The target is an integrase from Rhodanobacteraceae.

Target sequence: MTLRKPHSGKYLRPASEIALQSEQRLHKSLVRIGNDAAHYLRCFRTAHGRQLALNRVNAGIYVWTEAVWEHAPNRFQTMRKKRYTEHQPRIATLEANAARLYKGNPADYWCFPTLGDLDAFTDWYKAL

Starting antibody Fv, numbered sequentially along each chain: VH: EVQLVESGGGLVQPGGSLRLSCAASGFTLSDYWIHWVRQAPGKGLEWVASINASLGLTSYADSVKGRFTISADTSKNTAYLQMNSLRAEDTAVYYCAREYEDEYTGILHDALAYWGQGTLVTVSS VL: DIQMTQSPSSLSASVGDRVTITCRASQSVFLDLAWYQQKPGSAPSLLIYSITNLQSGVPSRFSGSRSGTDFTLTISSLQPEDFATYYCQQLSGGNRFTFGQGTKVEIK

Backbone model:
């Protein structure tokens, strides 16, 4: 697939196949929030109000969550990609679509090797 | 500008030890996954070890586990590879590398977009 | 770990030729994959990330594609500066990464 030119003069990438599959899984398990027209993200919340944002364009399973690393089971520790302190910048689209994940709050960014890992993580995350 | 500079390579005898350094500039090293990748003379690339200092996480290839230790000093913005019990098959150019961040979106990718120049380690009697 | 079998190990080609390099994954799973170019005496440089996306500054004659467990790097019209060694790297399999064995592209 080739990049499309972005609305603001930057190239936009189509959603990846793995992102679309991940989105279907999350939609069955979590409550959809945010704007469906957002290109880079699909956002969700748990029944308890915790937010999760799926990266739509990477060839892999990448999500932002609220900062939960202190509580995350050991099996997910090596799947953390980046930890944001409350002051660190991050993708601006989060502000309008999953504000608890945006600057002003700490957040975690994850890379799951398989859809099964995503499912297991989601089951744990929604129980919080 | 993102830059990585390796140092510390040299000639060492089998069973010896050596510490490699990867000095980072243009970014905060502890905020990213930093990798060591080696290349034996005339051979292909081999991943060796990775660290994310802010997460307190490390990972090692089976071929070096128990012998090599990756670490970072955030005050010096530098990663290290401590190599112990060196063997002839550890002879290689050692590169450090950082993951790619899309400058337009801020989205992180696992691909290695930033590489140092490499430092040669020779393990020979 | 996922093993990447890269083929061919070397090839000879002329300027203007279409060149195809393949990496095959040992397992039928979703994979993230990158392609690198390396010239003698230099560090590798990233060509393609996320299977199909060209890194900034990479000419459009390079492309990446996937069919099942087969990943392909294509150079549509080989240029003099493209004579180099090419590597794939699998990026999904937990936090353990593997490279293909490399493909040396030489002047015929």
């Amino acid at each position: 697939m080739t990049l499309r030119k972005p609305h603001s003069g930057k190239y936009l990438r189509p959603a990846s196949e793995i992102a679309l599959q991940s989105e279907q899984r999350l939609h069955k398990s979590l409550v959809r929030i945010g704007n469906d027209a957002a290109h880079y993200l699909r956002c969700f919340r748990t029944a308890h109000g915790r937010q999760l944002a799926l990266n739509r364009v990477n060839a892999g399973i990448y999500v932002w969550t609220e900062a939960v690393w202190e509580h995350a089971p050991n099996r997910f520790q090596t799947m953390r990609k980046k930890r944001y302190t409350e002051h660190q910048p991050r993708i601006a689209t989060l502000e309008a679509n999953a504000a608890r994940l945006y600057k002003g709050n700490p957040a975690d960014y994850w890379c799951f090797p398989t859809l099964g890992d995503l499912d297991a993580f989601t089951d744990w995350y929604k129980a919080l | 500008e993102v830059q990585l500079v390796e140092s510390g390579g040299g000639l060492v005898q089998p069973g010896g030890s050596l510490r490699l350094s990867c000095a980072a500039s243009g970014f905060t090293l502890s905020d990213y996954w930093i990798h060591w990748v080696r290349q034996a003379p005339g051979k292909g690339l081999e991943w060796v070890a990775s660290i994310n200092a802010s997460l307190g996480l490390t990972s090692y290839a089976d071929s070096v586990k128990g012998r090599f230790t990756i670490s970072a000093d955030t005050s010096k913005n530098t990663a290290y590879l401590q190599m112990n019990s060196l063997r002839a098959e550890d002879t290689a150019v050692y590169y450090c590398a950082r993951e790619y961040e899309d400058e337009y979106t801020g989205i992180l990718h696992d691909a290695l977009a930033y590489w140092g120049q490499g430092t040669l380690v020779t393990v020979s009697s | 770990d996922i093993q990447m079998t890269q083929s061919p190990s070397s090839l000879s080609a002329s300027v203007g030729d279409r060149v195809t390099i393949t990496c095959r994954a040992s397992q039928s799973v979703f994979l993230d994959l990158a392609w690198y170019q390396q010239k003698p005496g230099s560090a590798p440089s990233l060509l393609i990330y996320s299977i199909t996306n060209l890194q900034s500054g990479v000419p459009s004659r390079f492309s990446g594609s996937r069919s099942g467990t087969d990943f392909t790097l294509t150079i549509s019209s080989l240029q003099p500066e493209d004579f180099a060694t090419y590597y794939c790297q699998q990026l999904s399999g937990g936090n353990r990464f593997t490279f293909g064995q490399g493909t040396k592209v030489e002047i015929k």

All structures and binding outcomes here come from prediction, not from experiment.

Do VH S54N and H109Y make a better binder than the starting design? S54 in CDR-H2 has no lasting target contact, while H109 in CDR-H3 hydrogen-bonds to target N58.

Result: Yes, it is predicted to bind better and becomes the reference. N54 stays clear of the target, Y109 lies against N58, and VH Y104 gains contact with target H7. The larger ring may cover N58 better, though neither substitution is tested alone.

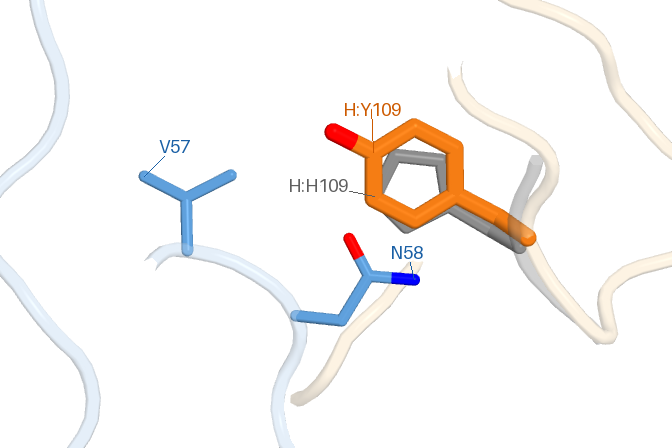
VH H109Y beside target V57 and N58, with the old side chain gray, the new one orange and target residues blue. Here and below, any dashes link polar atoms that lie close in one sampled model; a bond that most other predictions lack is treated as absent in the text.

Does VH G106I damage binding? This CDR-H3 glycine only grazes target L3 and Y84.

Result: It doesn't; predicted binding improves, and the substitution is kept. I106 rests against target R90, and VH L55 gains contact with target W69. Isoleucine probably adds nonpolar contact along the arginine's hydrocarbon stem and may stiffen the loop.

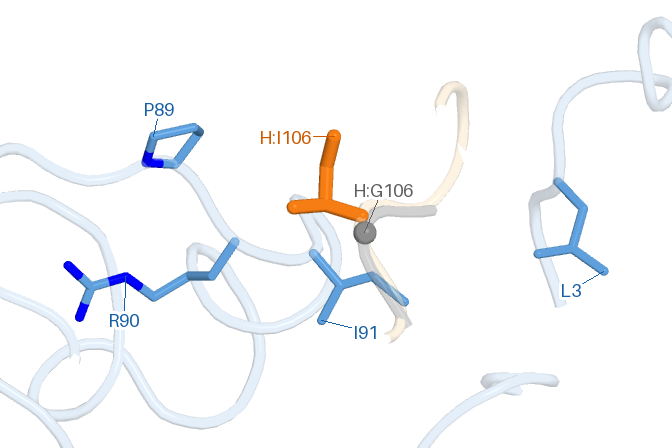
VH G106I with target L3, P89, R90 and I91.

Are VL V29T, D32E, N53S and G93L together beneficial, detrimental or neutral? In CDR-L1, V29 makes no consistent contact, while D32 touches target A59 and hydrogen-bonds to Y62. N53 leans on and hydrogen-bonds to target R13, and G93 brushes target T78 and P113.

Result: Beneficial in the prediction, so all four join the reference. E32 hydrogen-bonds to target N58 and the A59 backbone while lying against Y62, and S53 keeps the bond to R13. VL L93, L31 and F30 gather around target P113, which T29 skims. Glutamate's longer reach and the nonpolar cover on the proline may both help.

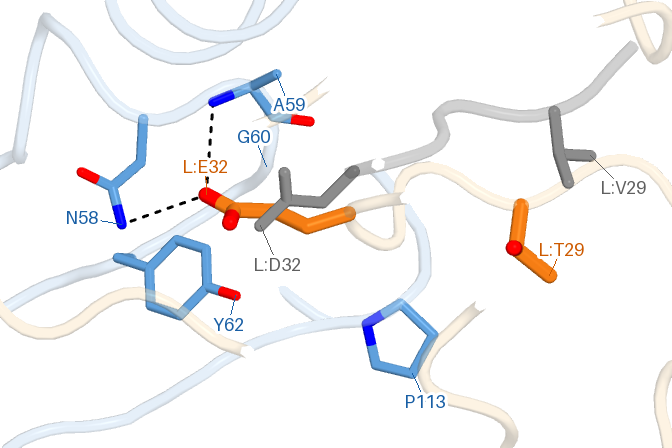
VL D32E and V29T with target N58, A59, G60, Y62 and P113.

Is complex formation favored or disfavored by VH L57R? This CDR-H2 leucine makes only glancing contact with target Q77 and R80.

Result: Neither; predicted binding is about the same, and leucine stays. R57 reaches target T78 but forms no salt bridge, and contact at this apparent edge seems to add little.

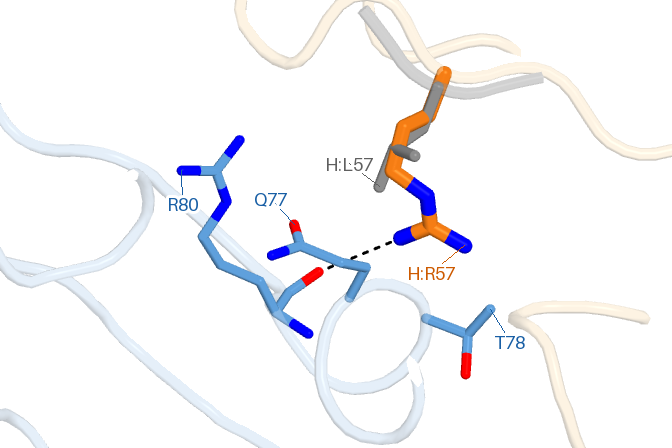
VH L57R near target Q77, T78 and R80.

Does VH A53T give a better binder than the reference? A53 sits in CDR-H2 without engaging the target.

Result: No, the two are predicted to be on par, and the reference stands. Threonine also stays out of contact, which likely explains the tie.

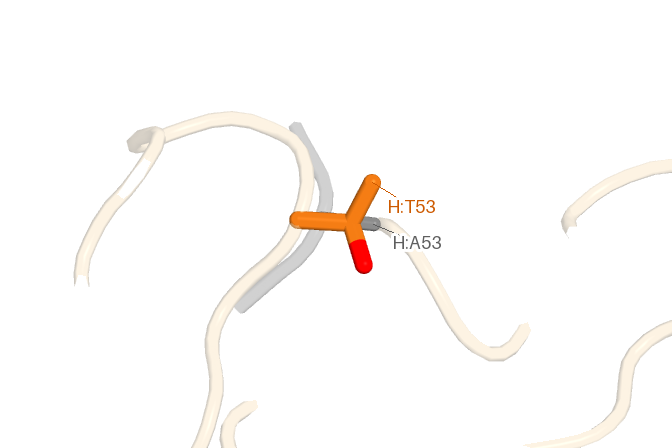
VH A53T, with no target residue close enough to be drawn.

Is binding harmed by VH Y100N with VL F30Y, L31I and L93N? Y100 hydrogen-bonds to target K10. F30 nestles against target I18, I61 and L115 and forms a backbone hydrogen bond with P113, which L31 and L93 also touch.

Result: It is; predicted binding suffers, and the set is dropped. N100 and N93 disengage, and I31 only brushes target A59. Y30 touches target I18, G60 and P113 but lacks the I61 and L115 contacts. Thinner nonpolar cover around P113 is a plausible cause, though no single substitution can be blamed.

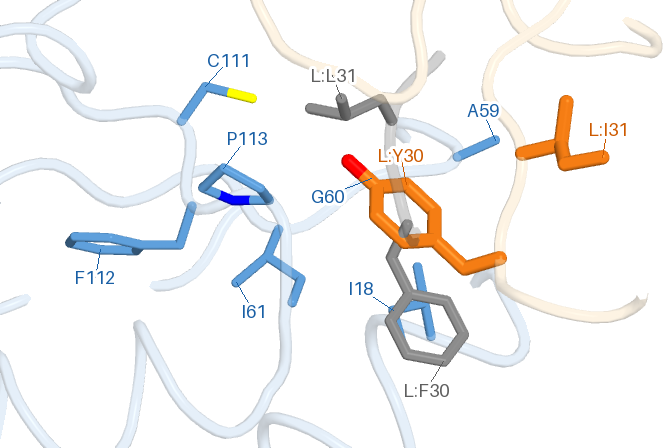
VL F30Y and L31I with target I18, A59, G60, I61 and C111 to P113.

Which label fits VL L31Q: beneficial, detrimental or neutral? In the reference, this leucine rests on target P113.

Result: Neutral, as modelled, so L31 remains. Q31 forms a backbone hydrogen bond with target A59, while VL F30 loses its bond to P113 and its contact with L115. Either the new bond compensates or those contacts matter little.

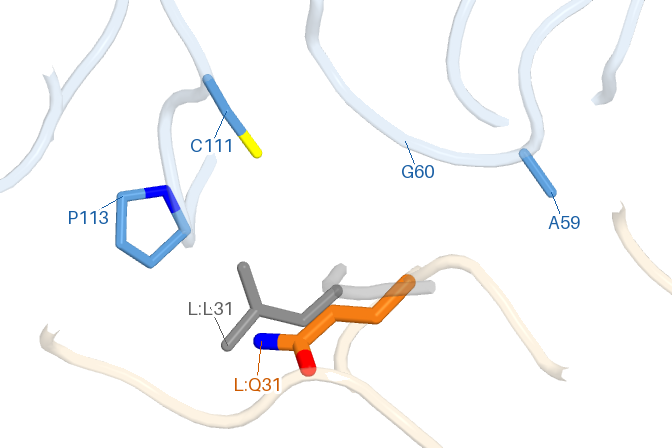
VL L31Q with target A59, G60, C111 and P113.

Do VL L31Y and S50E favor or disfavor the complex? L31 contacts target P113, and S50 in CDR-L2 hydrogen-bonds to the target A59 backbone.

Result: The complex is predicted to be disfavored, and neither is kept. E50 retains the A59 bond and adds a salt bridge to target R13, but Y31 only skims A59. VL F30 loosens as it does with L31Q, and VL E32 also loses its bond to A59. The larger side chains may unsettle this patch by more than the salt bridge repays.

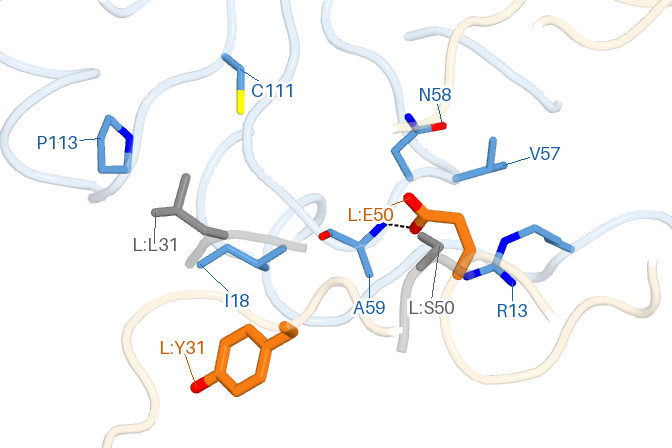
VL S50E and L31Y with target R13, I18, V57 to A59, C111 and P113.

Do VH L57E, D102W and L108E with VL Y49E improve on the reference? L57 grazes target Q77 and R80, and framework Y49 grazes target K10 and R13. D102 forms a salt bridge with K10. L108 lies against target K82 and Y109, its backbone hydrogen-bonding to N58.

Result: No, the predicted binder is far poorer and is discarded. No reliable pose emerges, so new contacts cannot be read. Removing a salt bridge and putting charge in a snug leucine site are both plausible causes.

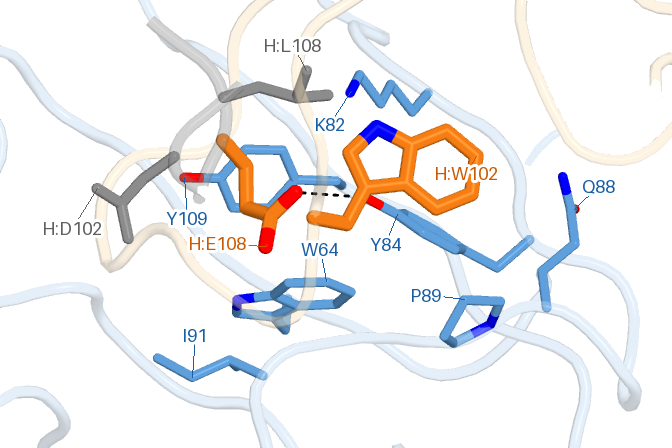
VH L108E and D102W with target W64, K82, Y84, Q88, P89, I91 and Y109.

Do VH L57D, D102Y and Y104S with VL E32W damage binding? L57 is peripheral, D102 pairs with target K10, and Y104 touches target H7. E32 bonds to target N58 and A59 and lies against Y62.

Result: They do; predicted binding falls sharply, and the reference holds. The pose is again too uncertain to interpret. Tryptophan may crowd the polar site of E32, although, like the previous step, this one also removes D102 and puts an acid at VH 57.

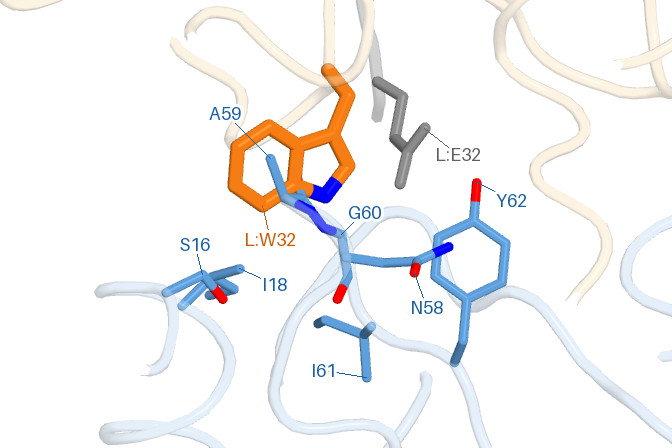
VL E32W overlaid on the reference pose, with target S16, I18 and N58 to Y62.

Is VH I107Q beneficial, detrimental or neutral? This CDR-H3 isoleucine sits against target I91.

Result: Strongly detrimental in the prediction, so isoleucine stays. Q107 still touches I91 and adds a hydrogen bond to target N55, while VL E32 loses its bond to target N58. The site probably needs a nonpolar side chain, with the new bond failing to repay the cost of burying an amide.

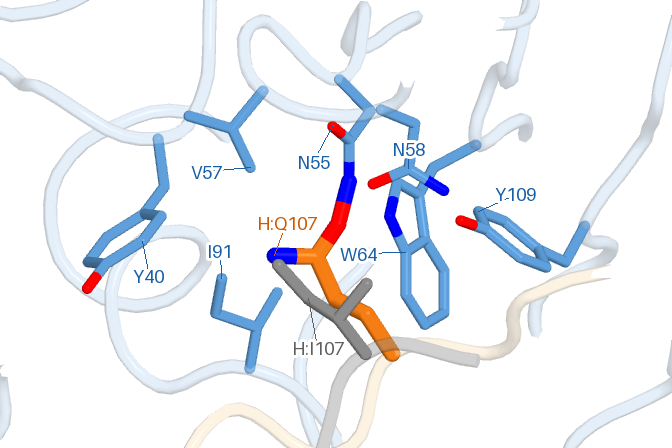
VH I107Q with target Y40, N55, V57, N58, W64, I91 and Y109.

Is the complex favored or disfavored by VH Y100F and I106L with VL F30G and G94R? Y100 bonds to target K10, and I106 touches target R90. F30 contacts target I18, I61, P113 and L115, while G94 brushes target T78.

Result: Neither; computed binding is roughly level, and the reference is unchanged. F100 disengages, and G30 and R94 make only faint contacts, while L106 spreads across target R4, P89 and R90. That wider contact may offset the losses, or the F30 ring and Y100 hydroxyl may be dispensable. VL E32 also loses its N58 bond here, so that loss alone is unlikely to explain the previous step.

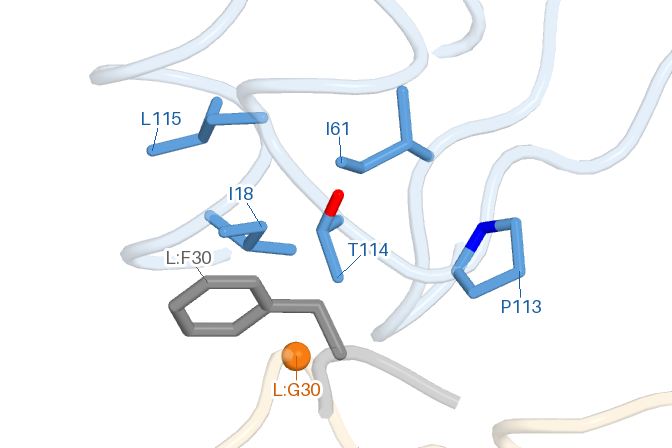
VL F30G with target I18, I61, P113, T114 and L115.

Do VL E32Q and Y49Q yield a better binder? E32 hydrogen-bonds to target N58 and the A59 backbone, while Y49 lightly touches target K10 and R13.

Result: No, it is predicted to be much poorer, and both are rejected. Q32 bonds to N58 and Y62 but not the A59 backbone, and Q49 skims R13. VL F30 loses its I61 contact and P113 bond. The modest contact changes do not explain so large a drop; the lost negative charge or support from the Y49 ring may matter.

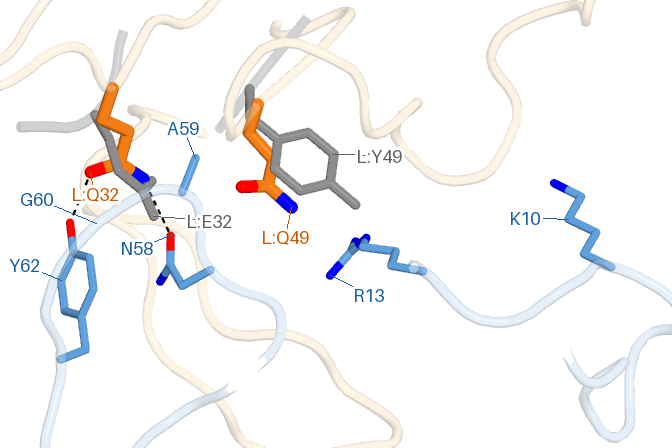
VL E32Q and Y49Q with target K10, R13, N58, A59, G60 and Y62.

Does VH Y104L harm binding? This CDR-H3 tyrosine rests against target H7.

Result: It doesn't; predicted binding is stable, and the reference keeps tyrosine. L104 leaves H7 and only brushes target K10, suggesting that the ring contact contributes little.

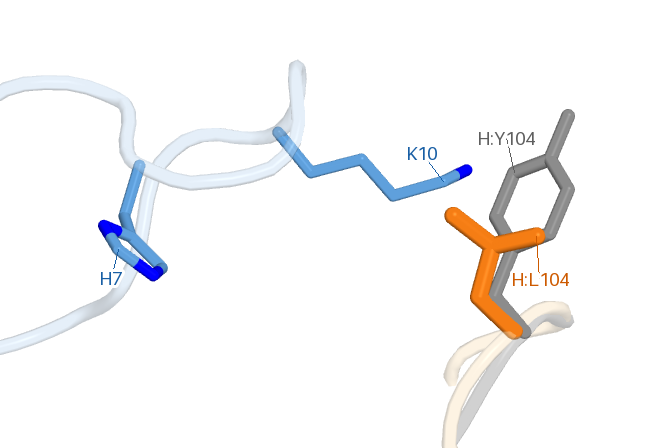
VH Y104L near target H7 and K10.

The best design overall is the reference from step 3, predicted to bind far better than the start. It carries VH S54N, G106I and H109Y with VL V29T, D32E, N53S and G93L.

Final sequence: VH: EVQLVESGGGLVQPGGSLRLSCAASGFTLSDYWIHWVRQAPGKGLEWVASINANLGLTSYADSVKGRFTISADTSKNTAYLQMNSLRAEDTAVYYCAREYEDEYTIILYDALAYWGQGTLVTVSS VL: DIQMTQSPSSLSASVGDRVTITCRASQSTFLELAWYQQKPGSAPSLLIYSITSLQSGVPSRFSGSRSGTDFTLTISSLQPEDFATYYCQQLSLGNRFTFGQGTKVEIK

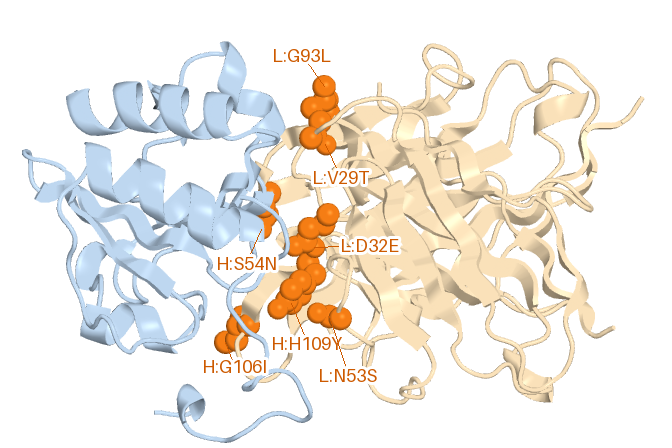
The whole final complex, with the target pale blue, the binder pale orange and side chains that differ from the start as orange spheres.

The predictions favor a nonpolar CDR-H3 core, with aliphatic side chains at VH 106 against target R90 and VH 107 against target I91; these have the clearest evidence from single substitutions. Beside them, VH L108 contacts target K82 and Y109, and VH Y109 covers target N58.

Around this core, the favored design places acids at VH D102 for target K10, VH D110 for target K81, and VL E32 for target N58, A59 and Y62. It also covers target P113 with nonpolar VL side chains, including L93. Support for these comes only from grouped substitutions or modelled contacts. VH 53, 57 and 104 and VL 31 each tolerate a replacement without predicted gain.

Avoid a polar amide at VH 107, and be wary of replacing VH D102 or L108, or VL E32 or Y49, which change only in sets predicted to bind far worse. An added hydrogen bond or salt bridge does not by itself ensure better predicted binding to this target.